Client: The target is a HicB family antitoxin from Pseudomonadota, or possibly one domain of it: MDILKYKDYEGTAEIDMKRAICRGKILFINDLVTYEAQTPAELQAAFNAAVDDYLQTCKSLGRQPQKSLKGQFNVRMPPALHKAAAVRAAEENASLNDVVVRAVDAFLSVPAPQKSRQRAA

The starting design is a 69-residue minibinder: GDERVLRRLKRRFAEVRRESGLDITLSNTARRIIRAKSKEEAYYYFTWYLEALGREDLIEEVERIYRSQ

Here is the predicted structure of the unmutated complex.
């Protein structure tokens, strides 16, 4: 799935085949902001405009722009993996949180698979 | 006629909006539905709003309103 980027915001990019239009929504905010365009090139511009509109609207309403991702979340993992991570943290005199952060960071250092996924529906 | 369908679409959207709990004053799609002057415009943005909200389950009902007399 392609991700559009502008001013530290991310947004989706998809094609609605039934309506013959490109469209998407801004990710990781507490509000629903969408955009559409006739072509992929125009979609980038529509996304940029949507981000600017969101920022201006927040300003005019006296609200700080907010993202939902604050670096805190809950993780569910298999019990055996959980124990192994905790044991490793103890061996390194580190926290479980540190082990998880390092593992995620290491995973993200490997490029994503080449194949893009289309958003369903 | 078309004005009646448009009013029904907007009324149904107001119900869906209240149920969602989102602060949609920042939603450009919601503003387009509220300000729509044709049933075609309202229908298009309402269905997109539902897809983006993850409420595709409501699209058939909205389509029935759109196709109603």
């Amino acid at each position: 799935m392609d991700i559009l980027k502008y001013k530290d915001y991310e947004g989706t990019a998809e094609i609605d085949m039934k309506r013959a239009i490109c469209r998407g929504k801004i990710l990781f905010i507490n509000d629903l902001v969408t955009y559409e365009a006739q072509t992929p090139a125009e979609l980038q511009a529509a996304f940029n405009a949507a981000v600017d509109d969101y920022l201006q609207t927040c300003k005019s309403l006296g609200r700080q722009p907010q993202k939902s991702l604050k670096g805190q979340f809950n993780v569910r993992m298999p019990p055996a993996l959980h124990k192994a991570a905790a044991v490793r943290a103890a061996e390194e005199n580190a926290s479980l949180n540190d082990v998880v952060v390092r593992a995620v960071d290491a995973f993200l250092s490997v490029p994503a698979p080449q194949k893009s996924r289309q958003r369903a529906a | 006629g078309d004005e009646r369908v448009l009013r029904r679409l907007k009324r149904r959207f107001a119900e869906v909006r209240r149920e969602s709990g989102l602060d949609i004053t920042l939603s450009n799609t919601a503003r387009r539905i509220i300000r729509a002057k044709s049933k075609e415009e309202a229908y298009y943005y309402f269905t997109w709003y539902l897809e983006a909200l993850g409420r595709e389950d409501l699209i058939e009902e909205v389509e029935r309103i759109y196709r109603s007399q």

Where does it sit?

Consultant: Against the target's strand residues L32, V33 and T34, with charged R19, R23 and K25 on one side and a helix bearing D53, Y54 and T57 on the other. None of these binders has been made or assayed, so every structure and outcome is a prediction. Each design is compared with its parent, the best so far.

Client: What does L53D do, in the binder's third helix?

Consultant: It is predicted to be tolerated, with no clear change. Leucine only grazes target L32 and aspartate makes no lasting contact, so little seems at stake. The parent stays.

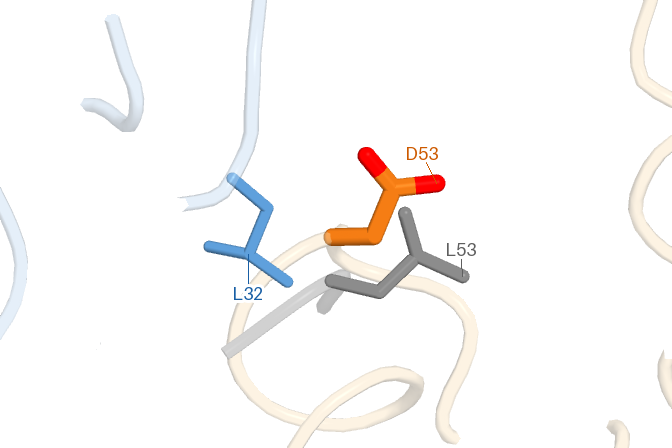
L53D near target L32, with the old side chain gray, the new one orange and the target blue. Throughout, dashed lines are the polar contacts of just the one model drawn; the text goes by what most predictions agree on, which may be fewer bonds.

Client: And A52S, next door?

Consultant: It comes out level in the prediction. Serine, also small, keeps alanine's backbone hydrogen bond to target K25 and its packing on L32. Binder Y44 gains contacts with target D16 and R23 to no evident benefit, and the mutation is not kept.

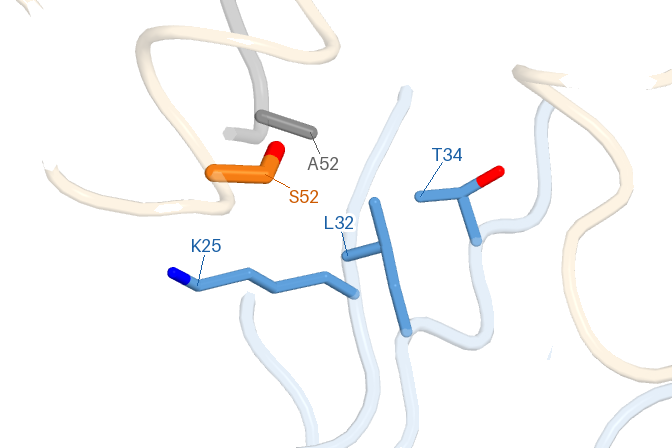
A52S with target K25, L32 and T34.

Client: What about T29S/W48I, in the second and third helices?

Consultant: That design is predicted to bind better and becomes the parent. Position 29 loses its hydrogen bond to target T34. Tryptophan 48 lay against target R23, G24 and T34, whereas isoleucine packs on R19 and makes a backbone hydrogen bond to R23. The binder shifts, giving up polar contacts from S27, N28 and R32, while its L22 reaches target L32 and its I24 engages target D31. This reseating may be the benefit, though neither mutation can be credited alone.

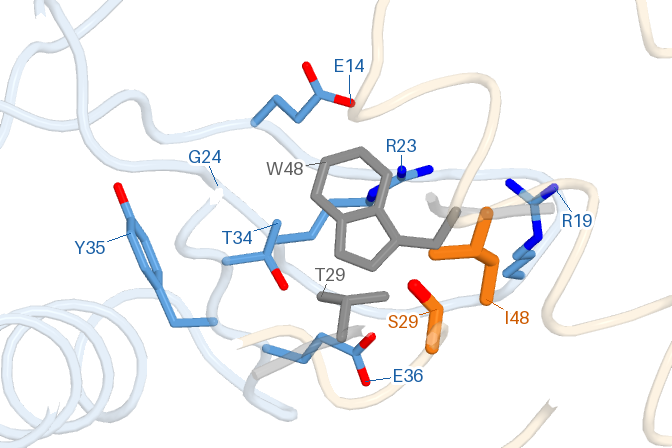
T29S/W48I with target R19, R23, G24, T34 and E36.

Client: How does A52F/L53A fare?

Consultant: It comes out behind in the prediction. Phenylalanine spreads over target R23, G24, K25, L32 and T34 but loses the backbone hydrogen bond to K25, and alanine 53 gives up a faint touch on L32. The ring may be too bulky here.

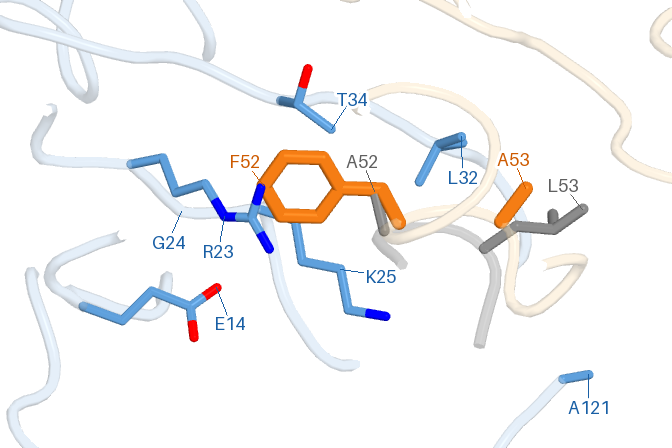
A52F/L53A with target R23, G24, K25, L32 and T34.

Client: Y44L, earlier in that helix?

Consultant: It is predicted to impair binding severely. Both residues pack on target R19, and binder I48 loses its backbone bond to target R23. That hardly explains so large a drop, though a flat aromatic ring may suit arginine better than leucine does.

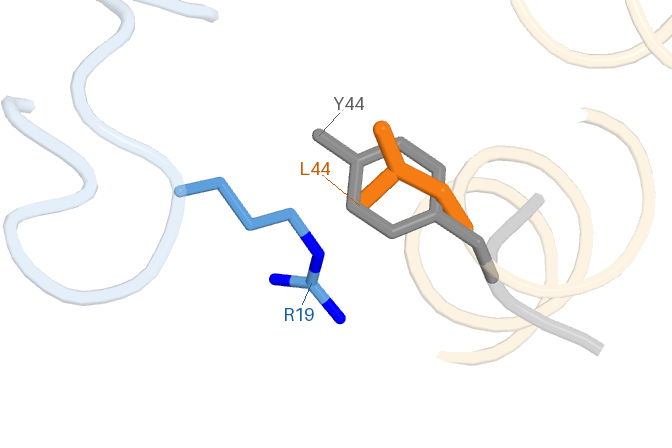
Y44L with target R19.

Client: Suppose A52F is paired with a strand mutation, as T25M/A52F?

Consultant: The pair is predicted to bind worse. Methionine barely reaches target L32, where threonine packed, and binder I24 leaves target Y54. Phenylalanine again covers target R23 through K25, now keeping the backbone bond. Both A52F designs trail, suggesting that bulk is unwelcome, although neither isolates it.

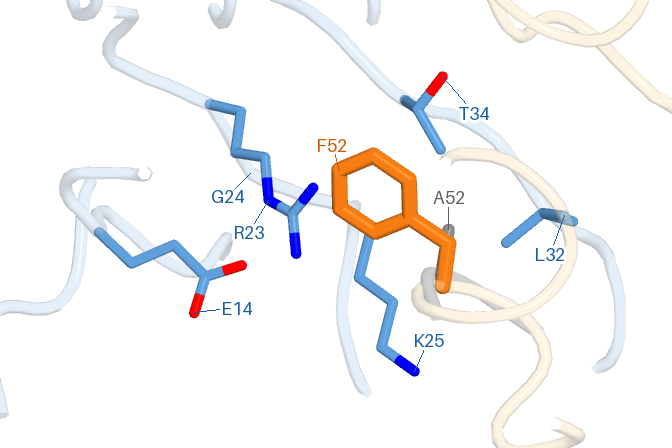
A52F with target R23, G24, K25, L32 and T34.

Client: What happens with L22N/Y49V?

Consultant: It is predicted to be very damaging. Leucine 22, in the loop before the binder's strand, packed on target N30, D31 and L32; asparagine just brushes N30. Valine 49 scarcely reaches L32, on which tyrosine rested, and binder I24 loses its backbone bond to target D31. Stripping hydrophobic cover from L32 at two positions is a plausible cause.

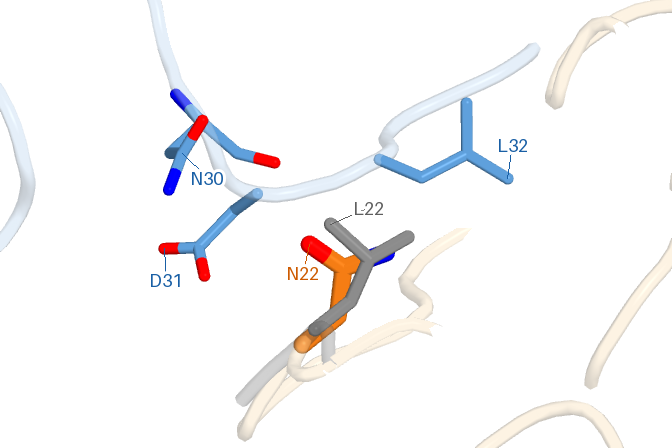
L22N with target N30, D31 and L32.

Client: And Y44F/T47G?

Consultant: The prediction puts it behind the parent. Phenylalanine still packs on target R19, but glycine cannot supply threonine's hydrogen bond to that arginine. The cost could lie there, in the missing tyrosine hydroxyl, or in glycine's tendency to loosen a helix.

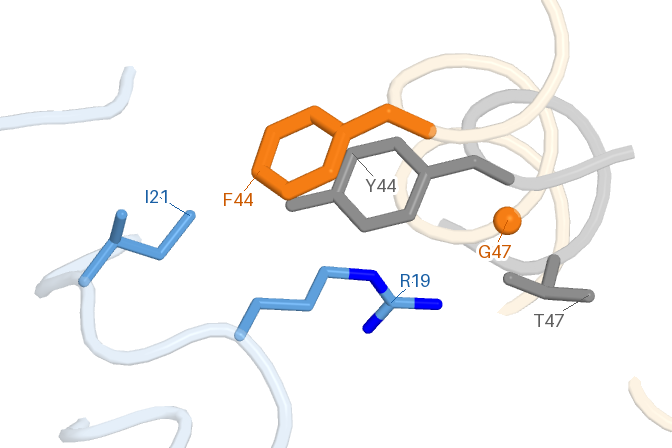
Y44F/T47G with target R19 and I21.

Client: What does L22I do?

Consultant: It is predicted to improve binding greatly, and the new parent carries it along with T29S/W48I. Isoleucine keeps the packing on target D31 and L32 and drops N30. The contacts don't explain the gain, but a side chain that branches near the backbone may favor an extended shape leading into the strand. Binder I48's bond to target R23 vanishes here too, so that bond appears dispensable.

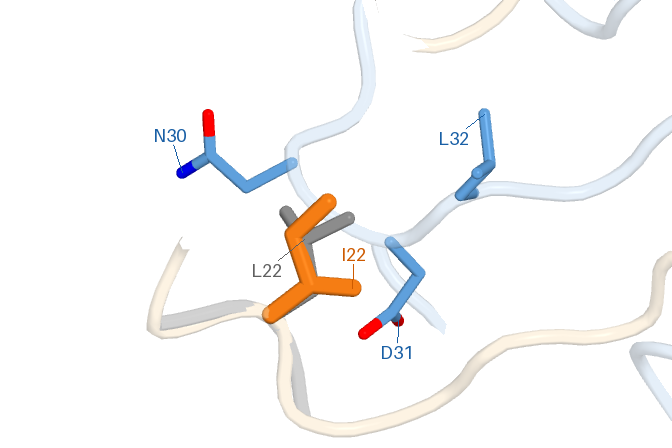
L22I with target N30, D31 and L32.

Client: How about E51I, in the third helix?

Consultant: That comes out far behind in the prediction. Glutamate forms salt bridges with target R19 and R23, while isoleucine merely packs on R23. Pairing with two arginines seems to outweigh glutamate's closeness to the negative target D16.

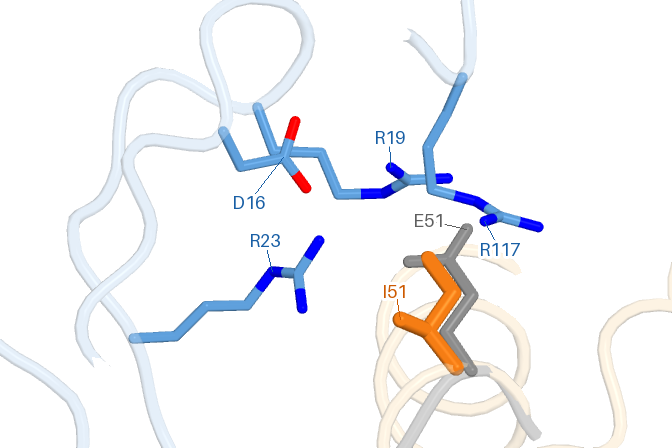
E51I with target D16, R19 and R23.

Client: I24W/S29N?

Consultant: Binding is predicted to be much worse. Isoleucine 24 packs among target D31, Y54, T57, L61 and R63, and its backbone pairs with L32. Tryptophan holds none of this, and the binder moves, also losing the pairing between its L26 and target L32. Asparagine 29 picks up target T34, but the large ring probably cannot fit isoleucine's niche.

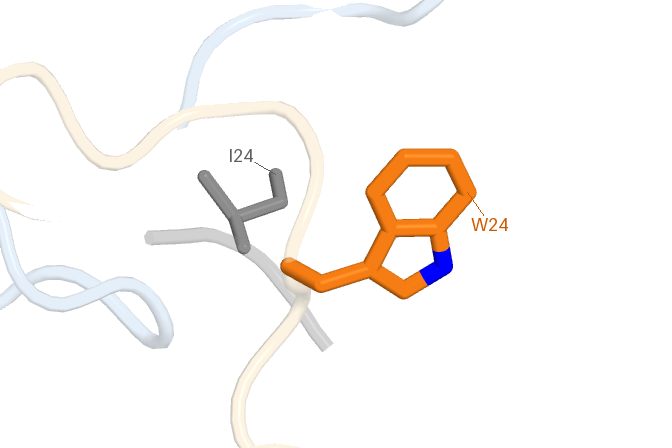
I24W, with the old binder overlaid on the new pose and no target residue near enough to draw.

Client: What of S27N/E51D?

Consultant: It is predicted to impair binding sharply. Asparagine turns a slight touch on target T34 into a hydrogen bond. Aspartate keeps the salt bridge to target R23 but not to R19, which also loses its bond from binder T47. The shorter acid may be unable to span both arginines.

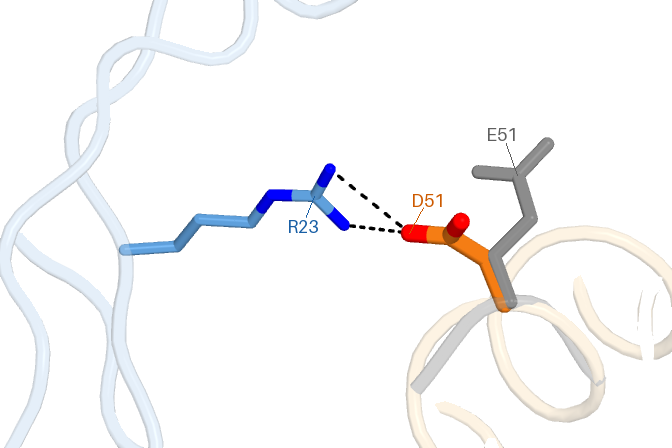
E51D with target R23, the old binder overlaid on the new pose.

Client: And I48E/Y49I?

Consultant: It falls far behind in the prediction, and the binder cannot be placed reliably. The parent's I48 packs on target R19 and its Y49 on target L32. Disturbing both may be the trouble, but the new contacts are too uncertain to interpret.

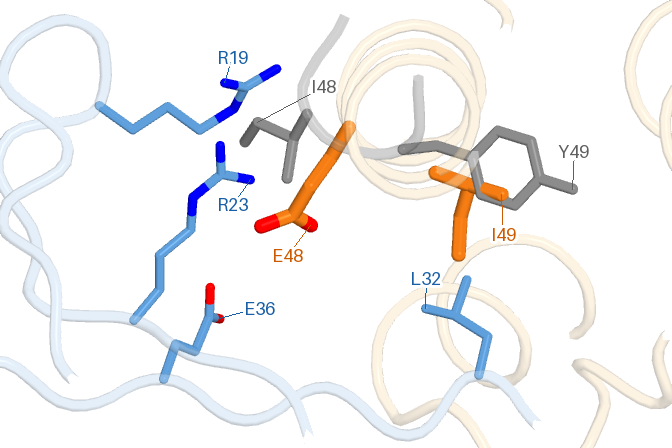
I48E/Y49I with target R19, R23, L32 and E36.

Client: What if the glutamate moves, with T47E/E51Y?

Consultant: That is predicted to bind worse. Glutamate 47 replaces threonine's hydrogen bond to target R19 with salt bridges to K18 and R19. Tyrosine 51 finds no stable partner, so the bridge to target R23 disappears. The relocated charge seems to compensate only partly.

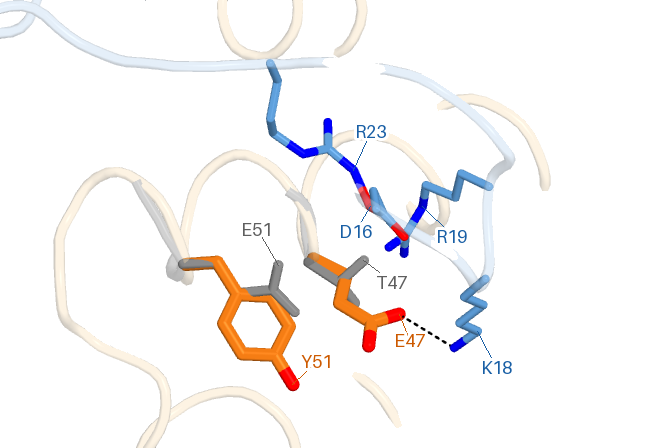
T47E/E51Y with target D16, K18, R19 and R23.

Client: How does L26K/E51D do?

Consultant: The combination is predicted to be highly damaging. Lysine keeps the backbone pairing with target L32 and T34 and adds a salt bridge to D53 and a hydrogen bond to T57, but loses leucine's packing on Y54. Aspartate 51 again misses target R19. Since the other E51D design also drops steeply, lysine's share is unclear.

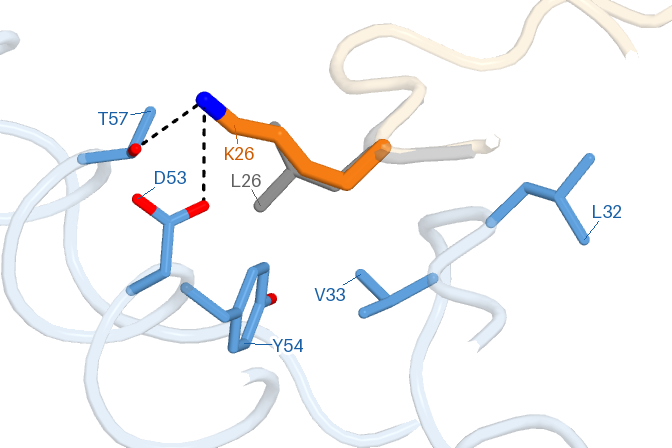
L26K with target L32, V33, D53, Y54 and T57.

Client: And L26F by itself?

Consultant: It is predicted to bind far worse. Phenylalanine packs on target V33, Y54, T57 and C58, yet loses the backbone pairing with T34, while binder I22 and I24 each lose a contact with target D31. The larger ring likely pries the strand from its seat.

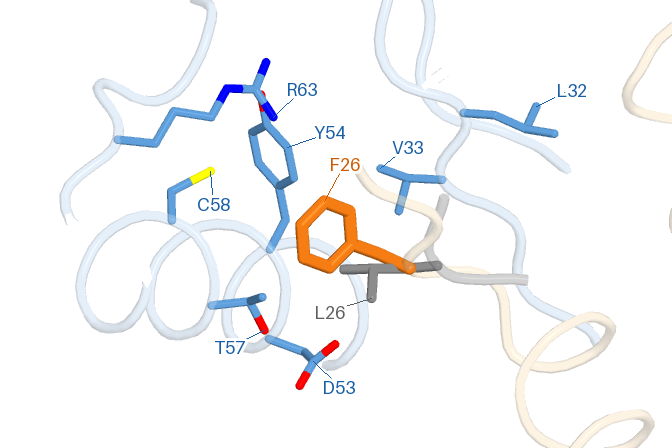
L26F with target V33, Y54, T57 and C58.

Client: What about L26W/S27I?

Consultant: In the prediction it comes out well behind. Tryptophan touches target Y54 and T57 but loses V33 and both backbone pairings, and binder I24 also unpairs from target L32. Isoleucine 27 adds packing on target L32 and T34, apparently too little to offset a separated strand.

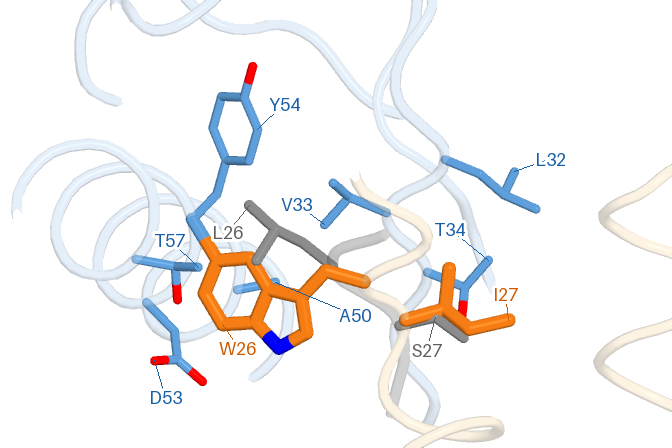
L26W/S27I with target L32, V33, T34, Y54 and T57, the old binder overlaid on the new pose.

Client: Y49F/E51R?

Consultant: It is predicted to impair binding heavily, with no trustworthy pose. Position 49 loses only a hydroxyl, whereas position 51 turns positive where the parent pairs with target R19 and R23. Repulsion is a reasonable guess, but the two mutations cannot be separated.

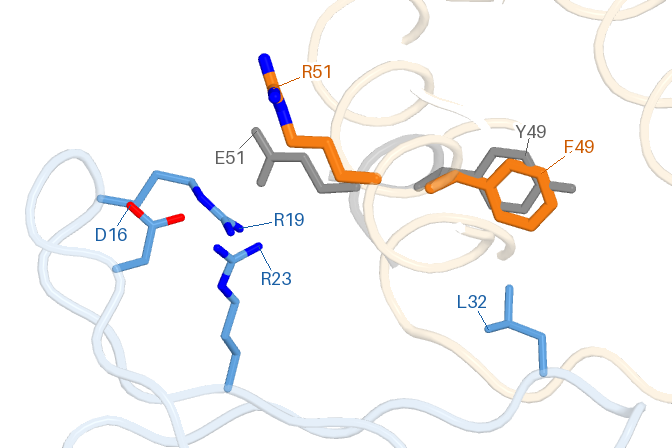
Y49F/E51R with target D16, R19, R23 and L32.

Client: And L26G/S27H?

Consultant: That design is predicted to bind much worse. Glycine keeps none of leucine's contacts. The binder shifts, with histidine 27 packing on target V33 and hydrogen bonding to D53, while binder I22 and I24 lose their hold on target L32. Removing leucine probably leaves the strand without an anchor.

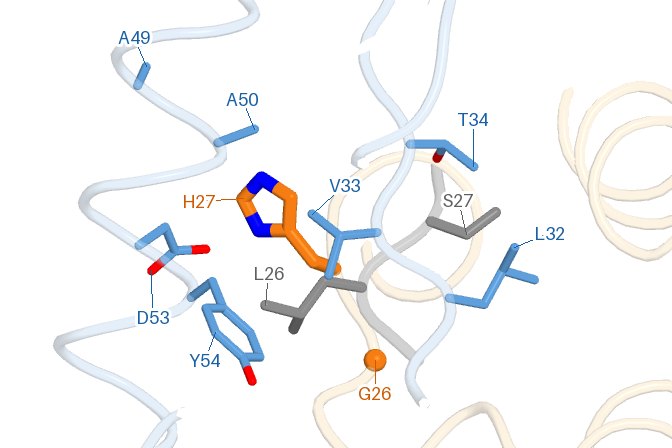
L26G/S27H with target L32, V33, T34, D53 and Y54.

Client: Which design is best overall?

Consultant: The one carrying L22I/T29S/W48I, which is predicted to bind far better than the start and has a confidently modelled interface: GDERVLRRLKRRFAEVRRESGIDITLSNSARRIIRAKSKEEAYYYFTIYLEALGREDLIEEVERIYRSQ

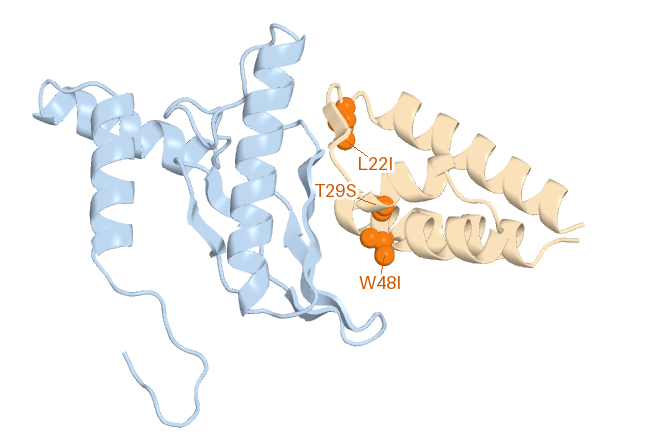
The final complex, with the target pale blue, the binder pale orange and the side chains that differ from the start as orange spheres.

Client: So what does this target want from a binder?

Consultant: The predictions favor a short strand whose backbone pairs with target L32 and T34, anchored by medium-sized aliphatic side chains at binder positions 24 and 26 against target Y54 and T57. Isoleucine is preferred at binder 22, covering target L32 together with binder T25 and Y49.

On the binder's third helix, they favor glutamate at 51, long enough to bridge target R19 and R23, with Y44, T47 and I48 gathered around R19, although the evidence for 47 and 48 comes only from paired mutations. Alanine or serine suits 52, and 53 appears permissive.

They argue against large rings at binder 24, 26 and 52, glycine at 26, leucine at 44, and shortening, neutralizing or reversing the acid at 51. New contacts elsewhere do not make up for a disrupted strand pairing or a lost arginine bridge in these models.